Biochemist: The target is a DUF3126 family protein from Brevundimonas: MRGASFPEPPMSLGSAANVQTMRPPVKDTDLKRIEAHLKRTFNTGGIIVKARPKQNDSAEVYVGDEFIGIVFEDEDEEGSFMFEMAILAEDLPA

The starting antibody Fv, with heavy (HC) and light (LC) chains each numbered sequentially, is: VH: QVQLVQSGAEVKKPGSSVKVSCKASGYAFKFHAIEWVRQAPGQGLEWMGIIDPFFGGTDYNQRFKGRVTITADESTSTAYMELSSLRSEDTAVYYCARFGTPIDTIEYLWGQGTLVTVSS VL: DIVMTQTPLSLSVTPGQPASISCRSSQSLLNDKGKNLLHWYLQKPGQSPQLLIYEASNRSSGVPDRFSGSGSGTDFTLKISRVEAEDVGVYYCMQDLQLPETFGQGTKLEIK

Co-folded model of the target and the binder:
């Protein structure tokens, strides 16, 4: 796996740095569509889906300014997305 | 408390290897990349590499590729950096850092550093 | 590799006076979304680095408003409007537009 050739070093200017991955990128146009769907599904305008600075194979999901999880393309169904949220023990009510 | 806690200082002989641990707590470990940066005595900062714990992807600074291995164990929320074929010029403080955006309440969070001394 | 050049490398400032640190990159740090991927860190004596400014001009959480960042493309500036004793340390600019991520040489700030 690590023996695979990397992209040709920098005859090209200014590419965004990304952790190397074999997963398809989440496109900017997908971000807006996923965000609209989540807003409707959860009945809230407070959901924001943002590109990640160093990873293009997933996007970040926020409620207000609170990070709640990531979205990424479903491995088993092309064009579909998974949303994964962590619920920390410290956040659970008594 | 959101924090990264690194393993203790090490003294190593040239030619050996070192494995530094970085235990995360207080946030969802699997969603945030961990980076490794080192600082030789009296010198500036040098980026070594990055791991995505969720998908397992890694990238390394090419000057270290082949000697650096970065791994993550989600079950213990711990990242590891192993540097092999140690030389005296590898003497440095090694930091792990969580990369993220400032909107997340966990900013670019840094471990306390691990001094690795390589001497014969 | 993108080379990051800081000036000055050392700065001695009377308390209450302003300070300015320059960072120049060997190529533009502007990404395809119009963001400058240039960040400023402070490493206080005996401590880990801490983020001050991200994406050229945004203050990190908890950073006093006397710190400001500006610039675009290849030229960036960190300003401290009134230097205080707790501001001593080494300031680094860093780019993460391109791997490997690279840092400037550092600017040591001391109180005169």

Structural biologist: Every structure and outcome here is a computed prediction, and none is measured.

Biochemist: How does HC phenylalanine 55 to valine, with HC aspartate 59 to glutamate, change binding?

Structural biologist: It sharply erodes predicted binding. In the starting CDR-H2, Phe55 rests against target Arg23, Asp57 and Phe72, while Asp59 meets target Val19 and hydrogen-bonds to the Gln20 backbone. The variant has no reliable placement, so I cannot apportion the blame.

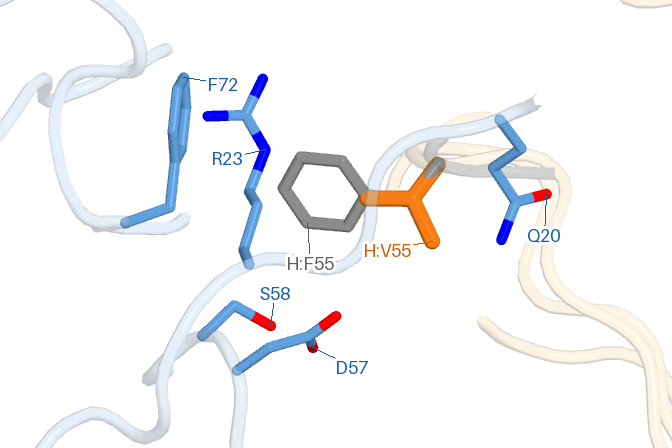
HC phenylalanine 55 to valine, old side chain gray and new orange, with target Arg23, Asp57 and Phe72 in blue. The close-ups each come from a single predicted structure, whose polar contacts are dashed; a bond that most other predictions lack is treated as absent in the text.

Biochemist: Is HC phenylalanine 55 to leucine better, worse or the same as the incumbent, our best design so far?

Structural biologist: Predicted to be worse, with no dependable pose. Leucine is still hydrophobic, which suggests that the patch around target Arg23 and Phe72 prefers a broad aromatic face.

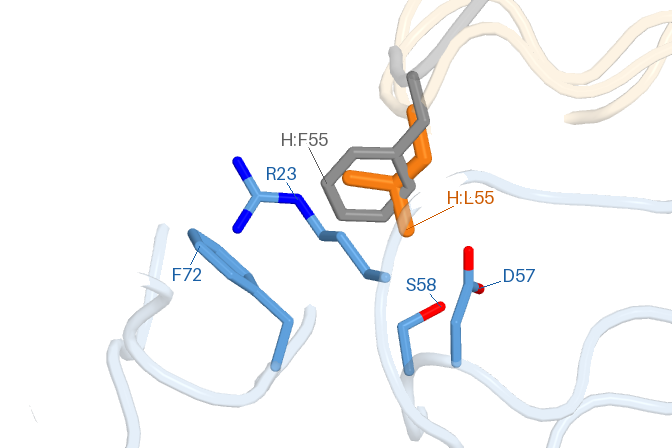
HC phenylalanine 55 to leucine, with target Arg23, Asp57, Ser58 and Phe72.

Biochemist: Does HC threonine 58 to glutamate undermine what the incumbent does well?

Structural biologist: No, it is predicted to keep pace. Either side chain at this CDR-H2 position only grazes target Val19 and Gln20, so probably little is at stake. Threonine stays.

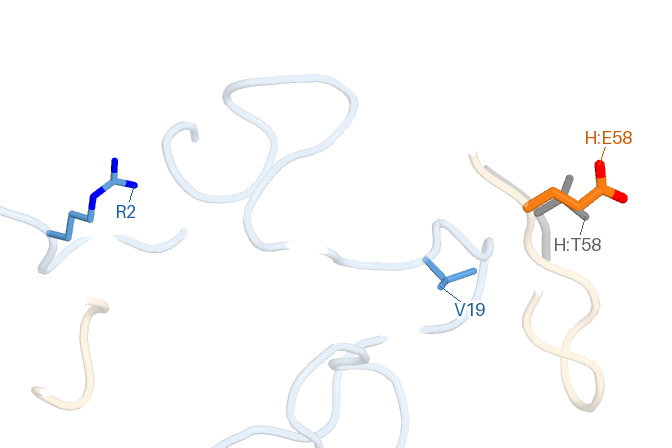
HC threonine 58 to glutamate, with target Arg2 and Val19.

Biochemist: Does HC phenylalanine 55 to histidine, with HC aspartate 59 to isoleucine, leave binding unchanged?

Structural biologist: No, predicted binding falls steeply. Histidine offers a smaller, more polar ring, and isoleucine's side chain cannot hydrogen-bond to target Gln20. Either could matter, but the pose is too uncertain to tell.

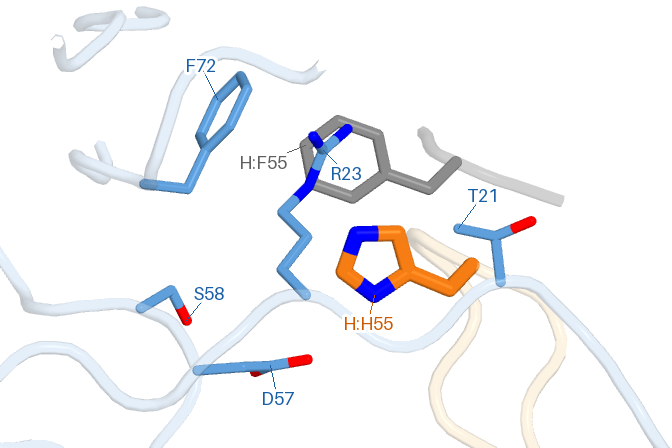
HC phenylalanine 55 to histidine, with target Arg23, Asp57 and Phe72.

Biochemist: Briefly, what do HC phenylalanine 31 to serine and HC isoleucine 50 to phenylalanine do together?

Structural biologist: They severely weaken modelled binding. Phe31 in CDR-H1 nestles among target Phe67, Gly69, Ile70, Glu84, Met85 and Ala86, and Ile50 in CDR-H2 touches target Val19. Serine may leave that largely nonpolar strand surface uncovered, and the new ring may crowd Val19, but no trustworthy pose emerges to check either idea.

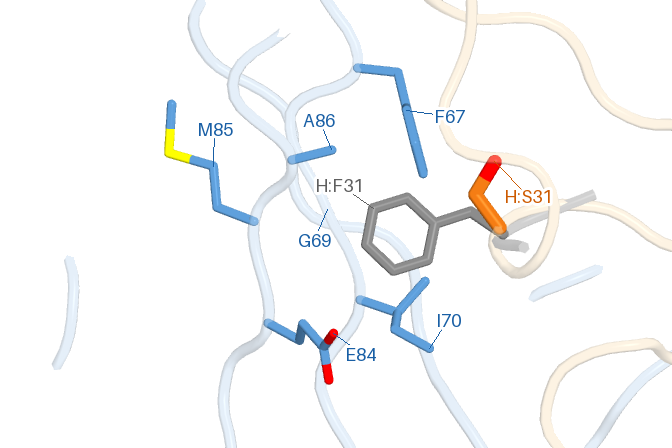
HC phenylalanine 31 to serine, overlaid on the earlier pose, with target Phe67, Ile70 and Met85.

Biochemist: Is LC glutamine 98 to glutamate better, worse or the same?

Structural biologist: About the same in the prediction, so it is not kept. This CDR-L3 residue goes from brushing target Ser15 to brushing Ala17. The pose shifts and HC Ile103 leaves target Asp65, apparently at little cost.

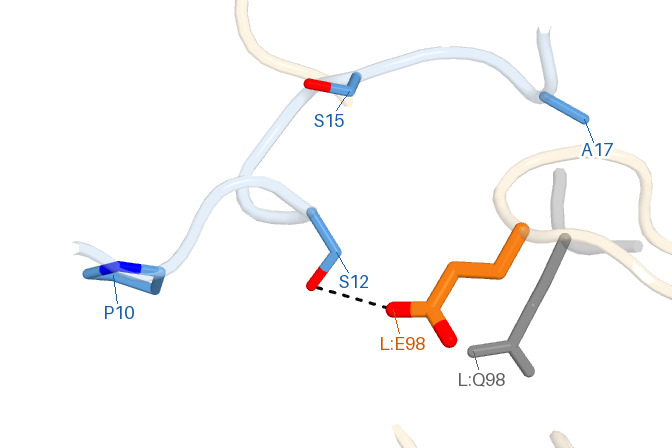
LC glutamine 98 to glutamate, with target Ser15 and Ala17.

Biochemist: Does HC aspartate 52 to glutamate undercut the incumbent?

Structural biologist: No, predicted binding holds level. This CDR-H2 residue keeps its hydrogen bond to target Gln55 and now also packs against it, but remains a negative charge near target Asp57. As the pose shifts, LC Leu37 reaches target Ala16 and HC Ile103 loses target Asp65. The starting design remains the incumbent.

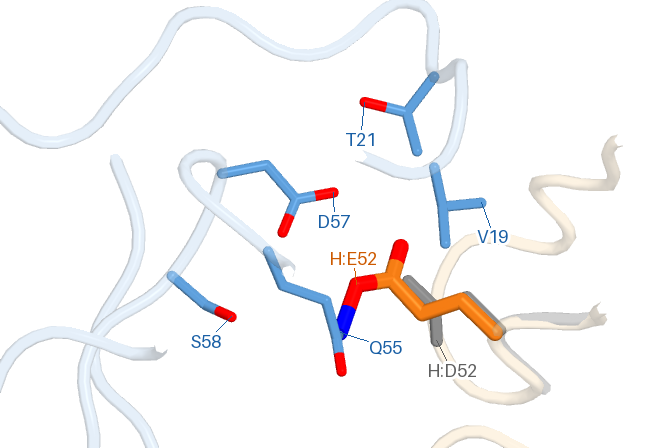
HC aspartate 52 to glutamate, with target Gln55 and Asp57.

Biochemist: Is binding unchanged by LC glutamine 27 to isoleucine plus LC asparagine 31 to aspartate?

Structural biologist: No, predicted binding rises, and this becomes the incumbent. Neither CDR-L1 position had a steady contact; Ile27 still has none, and Asp31 only skims target Leu13, Gly14 and Ala16. However, the pose shifts: LC Ser28 meets target Met11, and LC Asp32 settles against target Gly14, hydrogen-bonding backbone to backbone. The benefit looks indirect, and neither mutation can be credited alone.

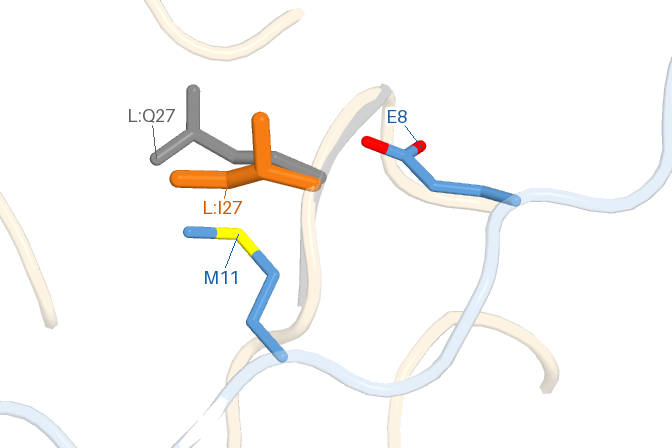
LC glutamine 27 to isoleucine, the old binder overlaid on the new pose, with target Glu8 and Met11.

Biochemist: How does HC glycine 57 to phenylalanine affect binding?

Structural biologist: It erodes predicted binding. This CDR-H2 position trades faint contact with target Val19 and Gln20 for faint contact with Gln55 and Asp57. HC Phe55 gains target Ser58 and Ile70, but HC Asp59 loses its hold on target Gln20, and LC Ser28 leaves target Met11. The bulk seems to disturb its neighbours while adding little itself.

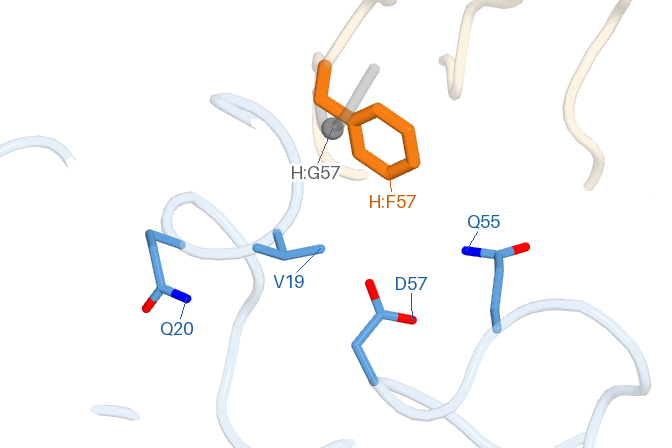
HC glycine 57 to phenylalanine, with target Val19, Gln20, Gln55 and Asp57.

Biochemist: Is HC phenylalanine 55 to arginine better, worse or the same as the incumbent?

Structural biologist: Worse, by prediction. Arginine lies along target Thr21, Arg23 and Asp57 and forms a salt bridge with Asp57, but gives up Phe72 and brings positive charge near Arg23. HC Phe54 also loses target Glu84, and LC Leu97 loses target Ala16. New hydrogen bonds to target Lys54 and Gln55 elsewhere apparently do not compensate.

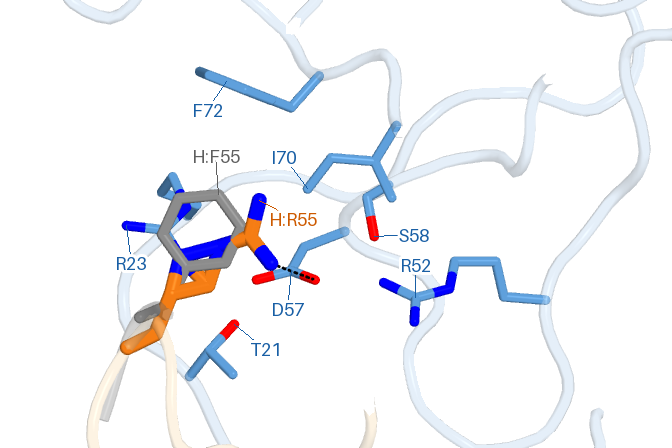
HC phenylalanine 55 to arginine, with target Thr21, Arg23, Asp57 and Phe72.

Biochemist: Does HC threonine 105 to asparagine undermine the incumbent?

Structural biologist: No, it is expected to keep pace, though it is not adopted. In CDR-H3, Thr105 hydrogen-bonds to target Tyr62 and packs against it and Asp65, whereas asparagine hardly reaches Asp65. A new hydrogen bond from HC Thr101 to target Glu60 may offset the loss.

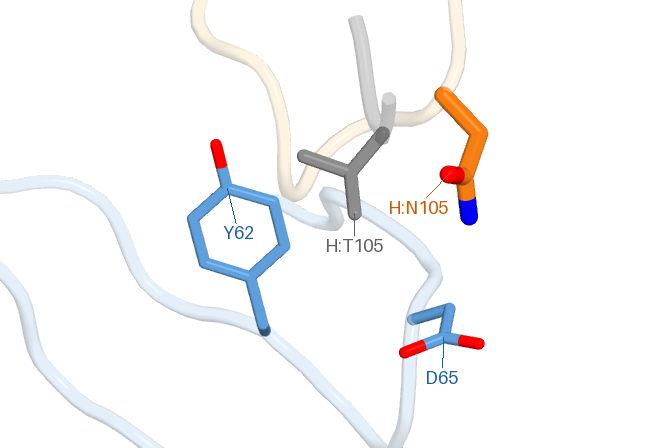
HC threonine 105 to asparagine, with target Tyr62 and Asp65.

Biochemist: Does HC proline 102 to glycine leave binding as it is?

Structural biologist: No, computed binding goes up, and the mutation is carried forward. Proline only grazes target Glu60 and Tyr62. With glycine, the backbones of HC Gly102 and Ile103 hydrogen-bond to target Lys50, while HC Thr101 bonds to target Glu60 and, through its backbone, Tyr62. Removing the rigid ring probably lets CDR-H3 settle against these strands.

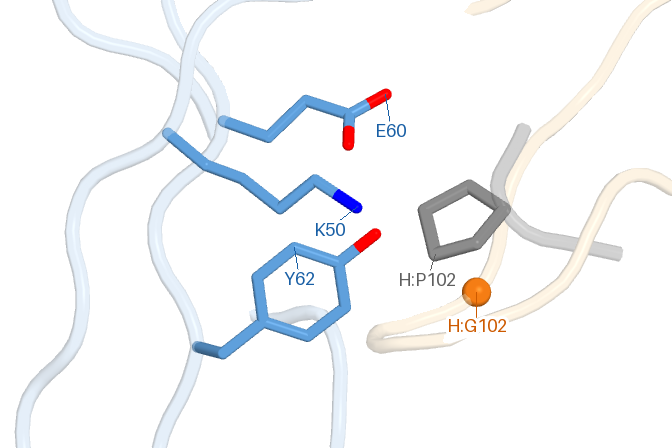
HC proline 102 to glycine, with target Lys50, Glu60 and Tyr62.

Biochemist: What does HC phenylalanine 55 to arginine do when paired with LC serine 28 to lysine?

Structural biologist: It weakens predicted binding. Arg55 loses target Asp57 and Phe72, keeping only the like-charged Arg23. In CDR-L1, Ser28 rests on target Ser12 in the incumbent, but lysine finds no steady partner. HC Phe54 and LC Leu97 lose the same contacts as with arginine alone, so arginine may suffice to explain the drop.

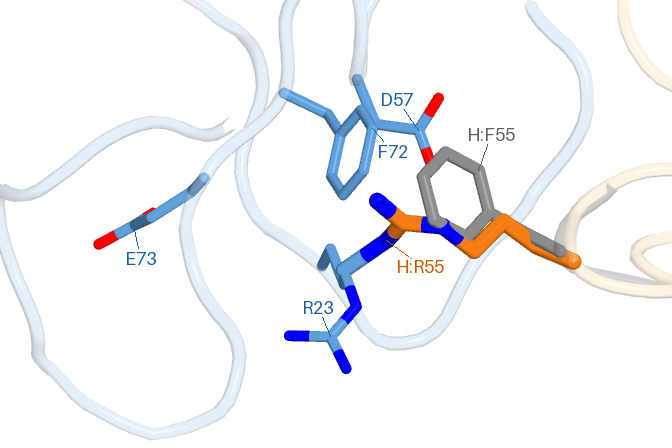
HC phenylalanine 55 to arginine, with target Arg23, Asp57, Phe72 and Glu73.

Biochemist: Is LC aspartate 32 to serine better, worse or the same?

Structural biologist: Modelled as worse. Asp32 in CDR-L1 lies against target Gly14 and Ser15, pairing backbones with the first and hydrogen-bonding to the second. Serine merely brushes target Pro7. The pose shifts, separating HC Phe99 from target Lys54 and HC Thr101 from target Pro53 and Glu60, so aspartate may help position the whole Fv.

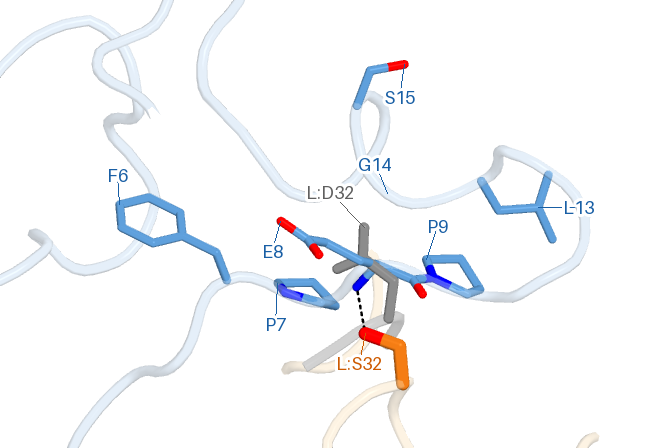
LC aspartate 32 to serine, with target Pro7, Gly14 and Ser15.

Biochemist: Does HC alanine 33 to leucine undermine what the incumbent does well?

Structural biologist: No, it builds on it with a large predicted gain and becomes the incumbent. Alanine in CDR-H1 scarcely reaches target Gln55, while leucine fits against Val19, Lys54 and Gln55. It probably fills a gap between target loops, outweighing the lost backbone hydrogen bonds from HC Thr101 to target Tyr62 and HC Gly102 to target Lys50.

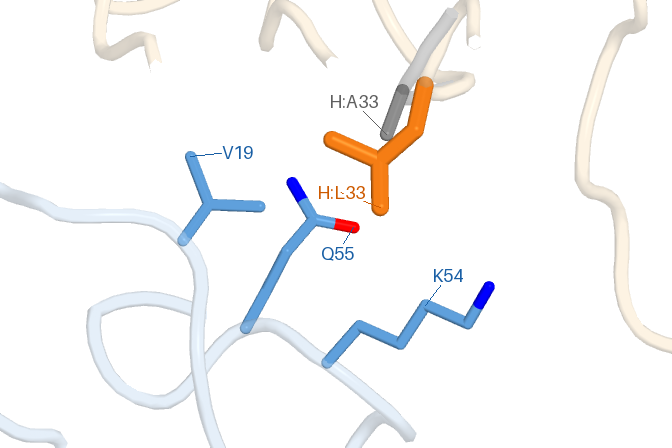
HC alanine 33 to leucine, with target Val19, Lys54 and Gln55.

Biochemist: Does HC aspartate 59 to glycine, with HC tyrosine 108 to arginine, leave binding unchanged?

Structural biologist: No, predicted binding drops sharply. Glycine loses the hold on target Gln20. In CDR-H3, Tyr108 hydrogen-bonds to target Lys54, which arginine hardly touches. HC Glu35 also loses its salt bridge to Lys54, and HC Leu33 leaves target Val19, though other contacts form, including a salt bridge from HC Asp52 to target Arg52. Positive charge near Lys54 may be unwelcome, but neither mutation is tested alone.

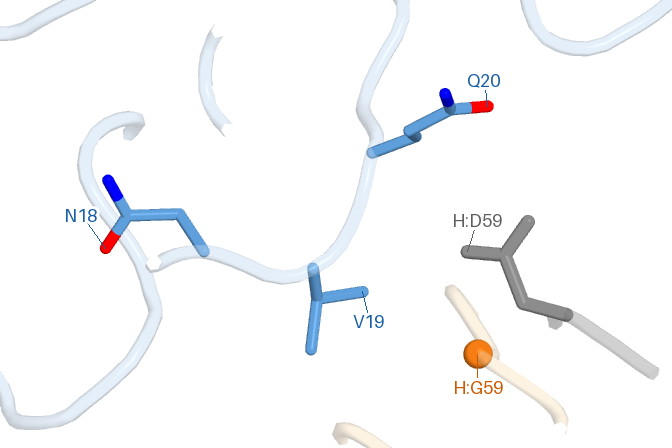
HC aspartate 59 to glycine, with target Asn18, Val19 and Gln20.

Biochemist: Which design ranks best overall?

Structural biologist: The one combining LC glutamine 27 to isoleucine, LC asparagine 31 to aspartate, HC proline 102 to glycine and HC alanine 33 to leucine. Its interface is confidently modelled, and it is predicted to bind far better than the start: VH: QVQLVQSGAEVKKPGSSVKVSCKASGYAFKFHLIEWVRQAPGQGLEWMGIIDPFFGGTDYNQRFKGRVTITADESTSTAYMELSSLRSEDTAVYYCARFGTGIDTIEYLWGQGTLVTVSS VL: DIVMTQTPLSLSVTPGQPASISCRSSISLLDDKGKNLLHWYLQKPGQSPQLLIYEASNRSSGVPDRFSGSGSGTDFTLKISRVEAEDVGVYYCMQDLQLPETFGQGTKLEIK

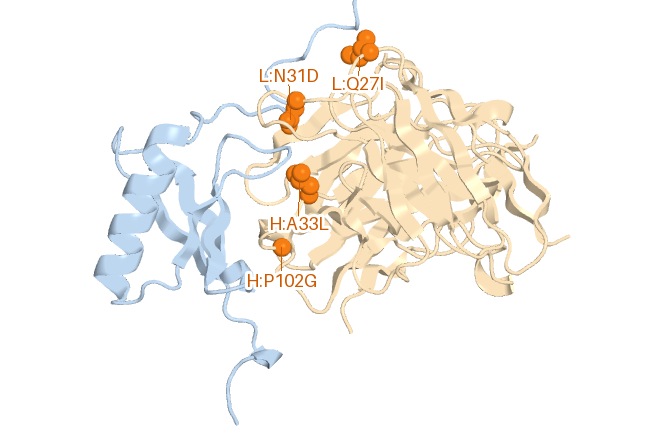
The final complex, target pale blue and binder pale orange, with side chains that differ from the start as orange spheres.

Biochemist: What does this target want from a binder?

Structural biologist: The predictions favor aromatic rings against its strands: HC Phe31 over target Phe67 and Ile70, HC Phe54 on target Ile70 and Phe72, and HC Phe55 against target Phe72 and Arg23. They also favor a leucine-sized hydrophobe at HC 33 and flexible glycine at HC 102, beside target Lys50, Glu60 and Tyr62.

In the best model, target Lys54 is surrounded by acidic HC Glu35, LC Asp96 and LC Glu101, along with HC Phe99 and Tyr108. LC Asp32 and HC Asp59 hold the target's N-terminal stretch, while HC Lys30 and LC Lys33 pair with target Glu84 and Asp28, respectively. Several of these positions are never varied, so their importance is inferred from contacts.

The predictions argue against smaller or positive side chains at HC 55, bulk at HC 57 and serine at LC 32. Replacing HC Phe31, Ile50, Asp59 or Tyr108 also looks risky, though that evidence comes only from paired mutations.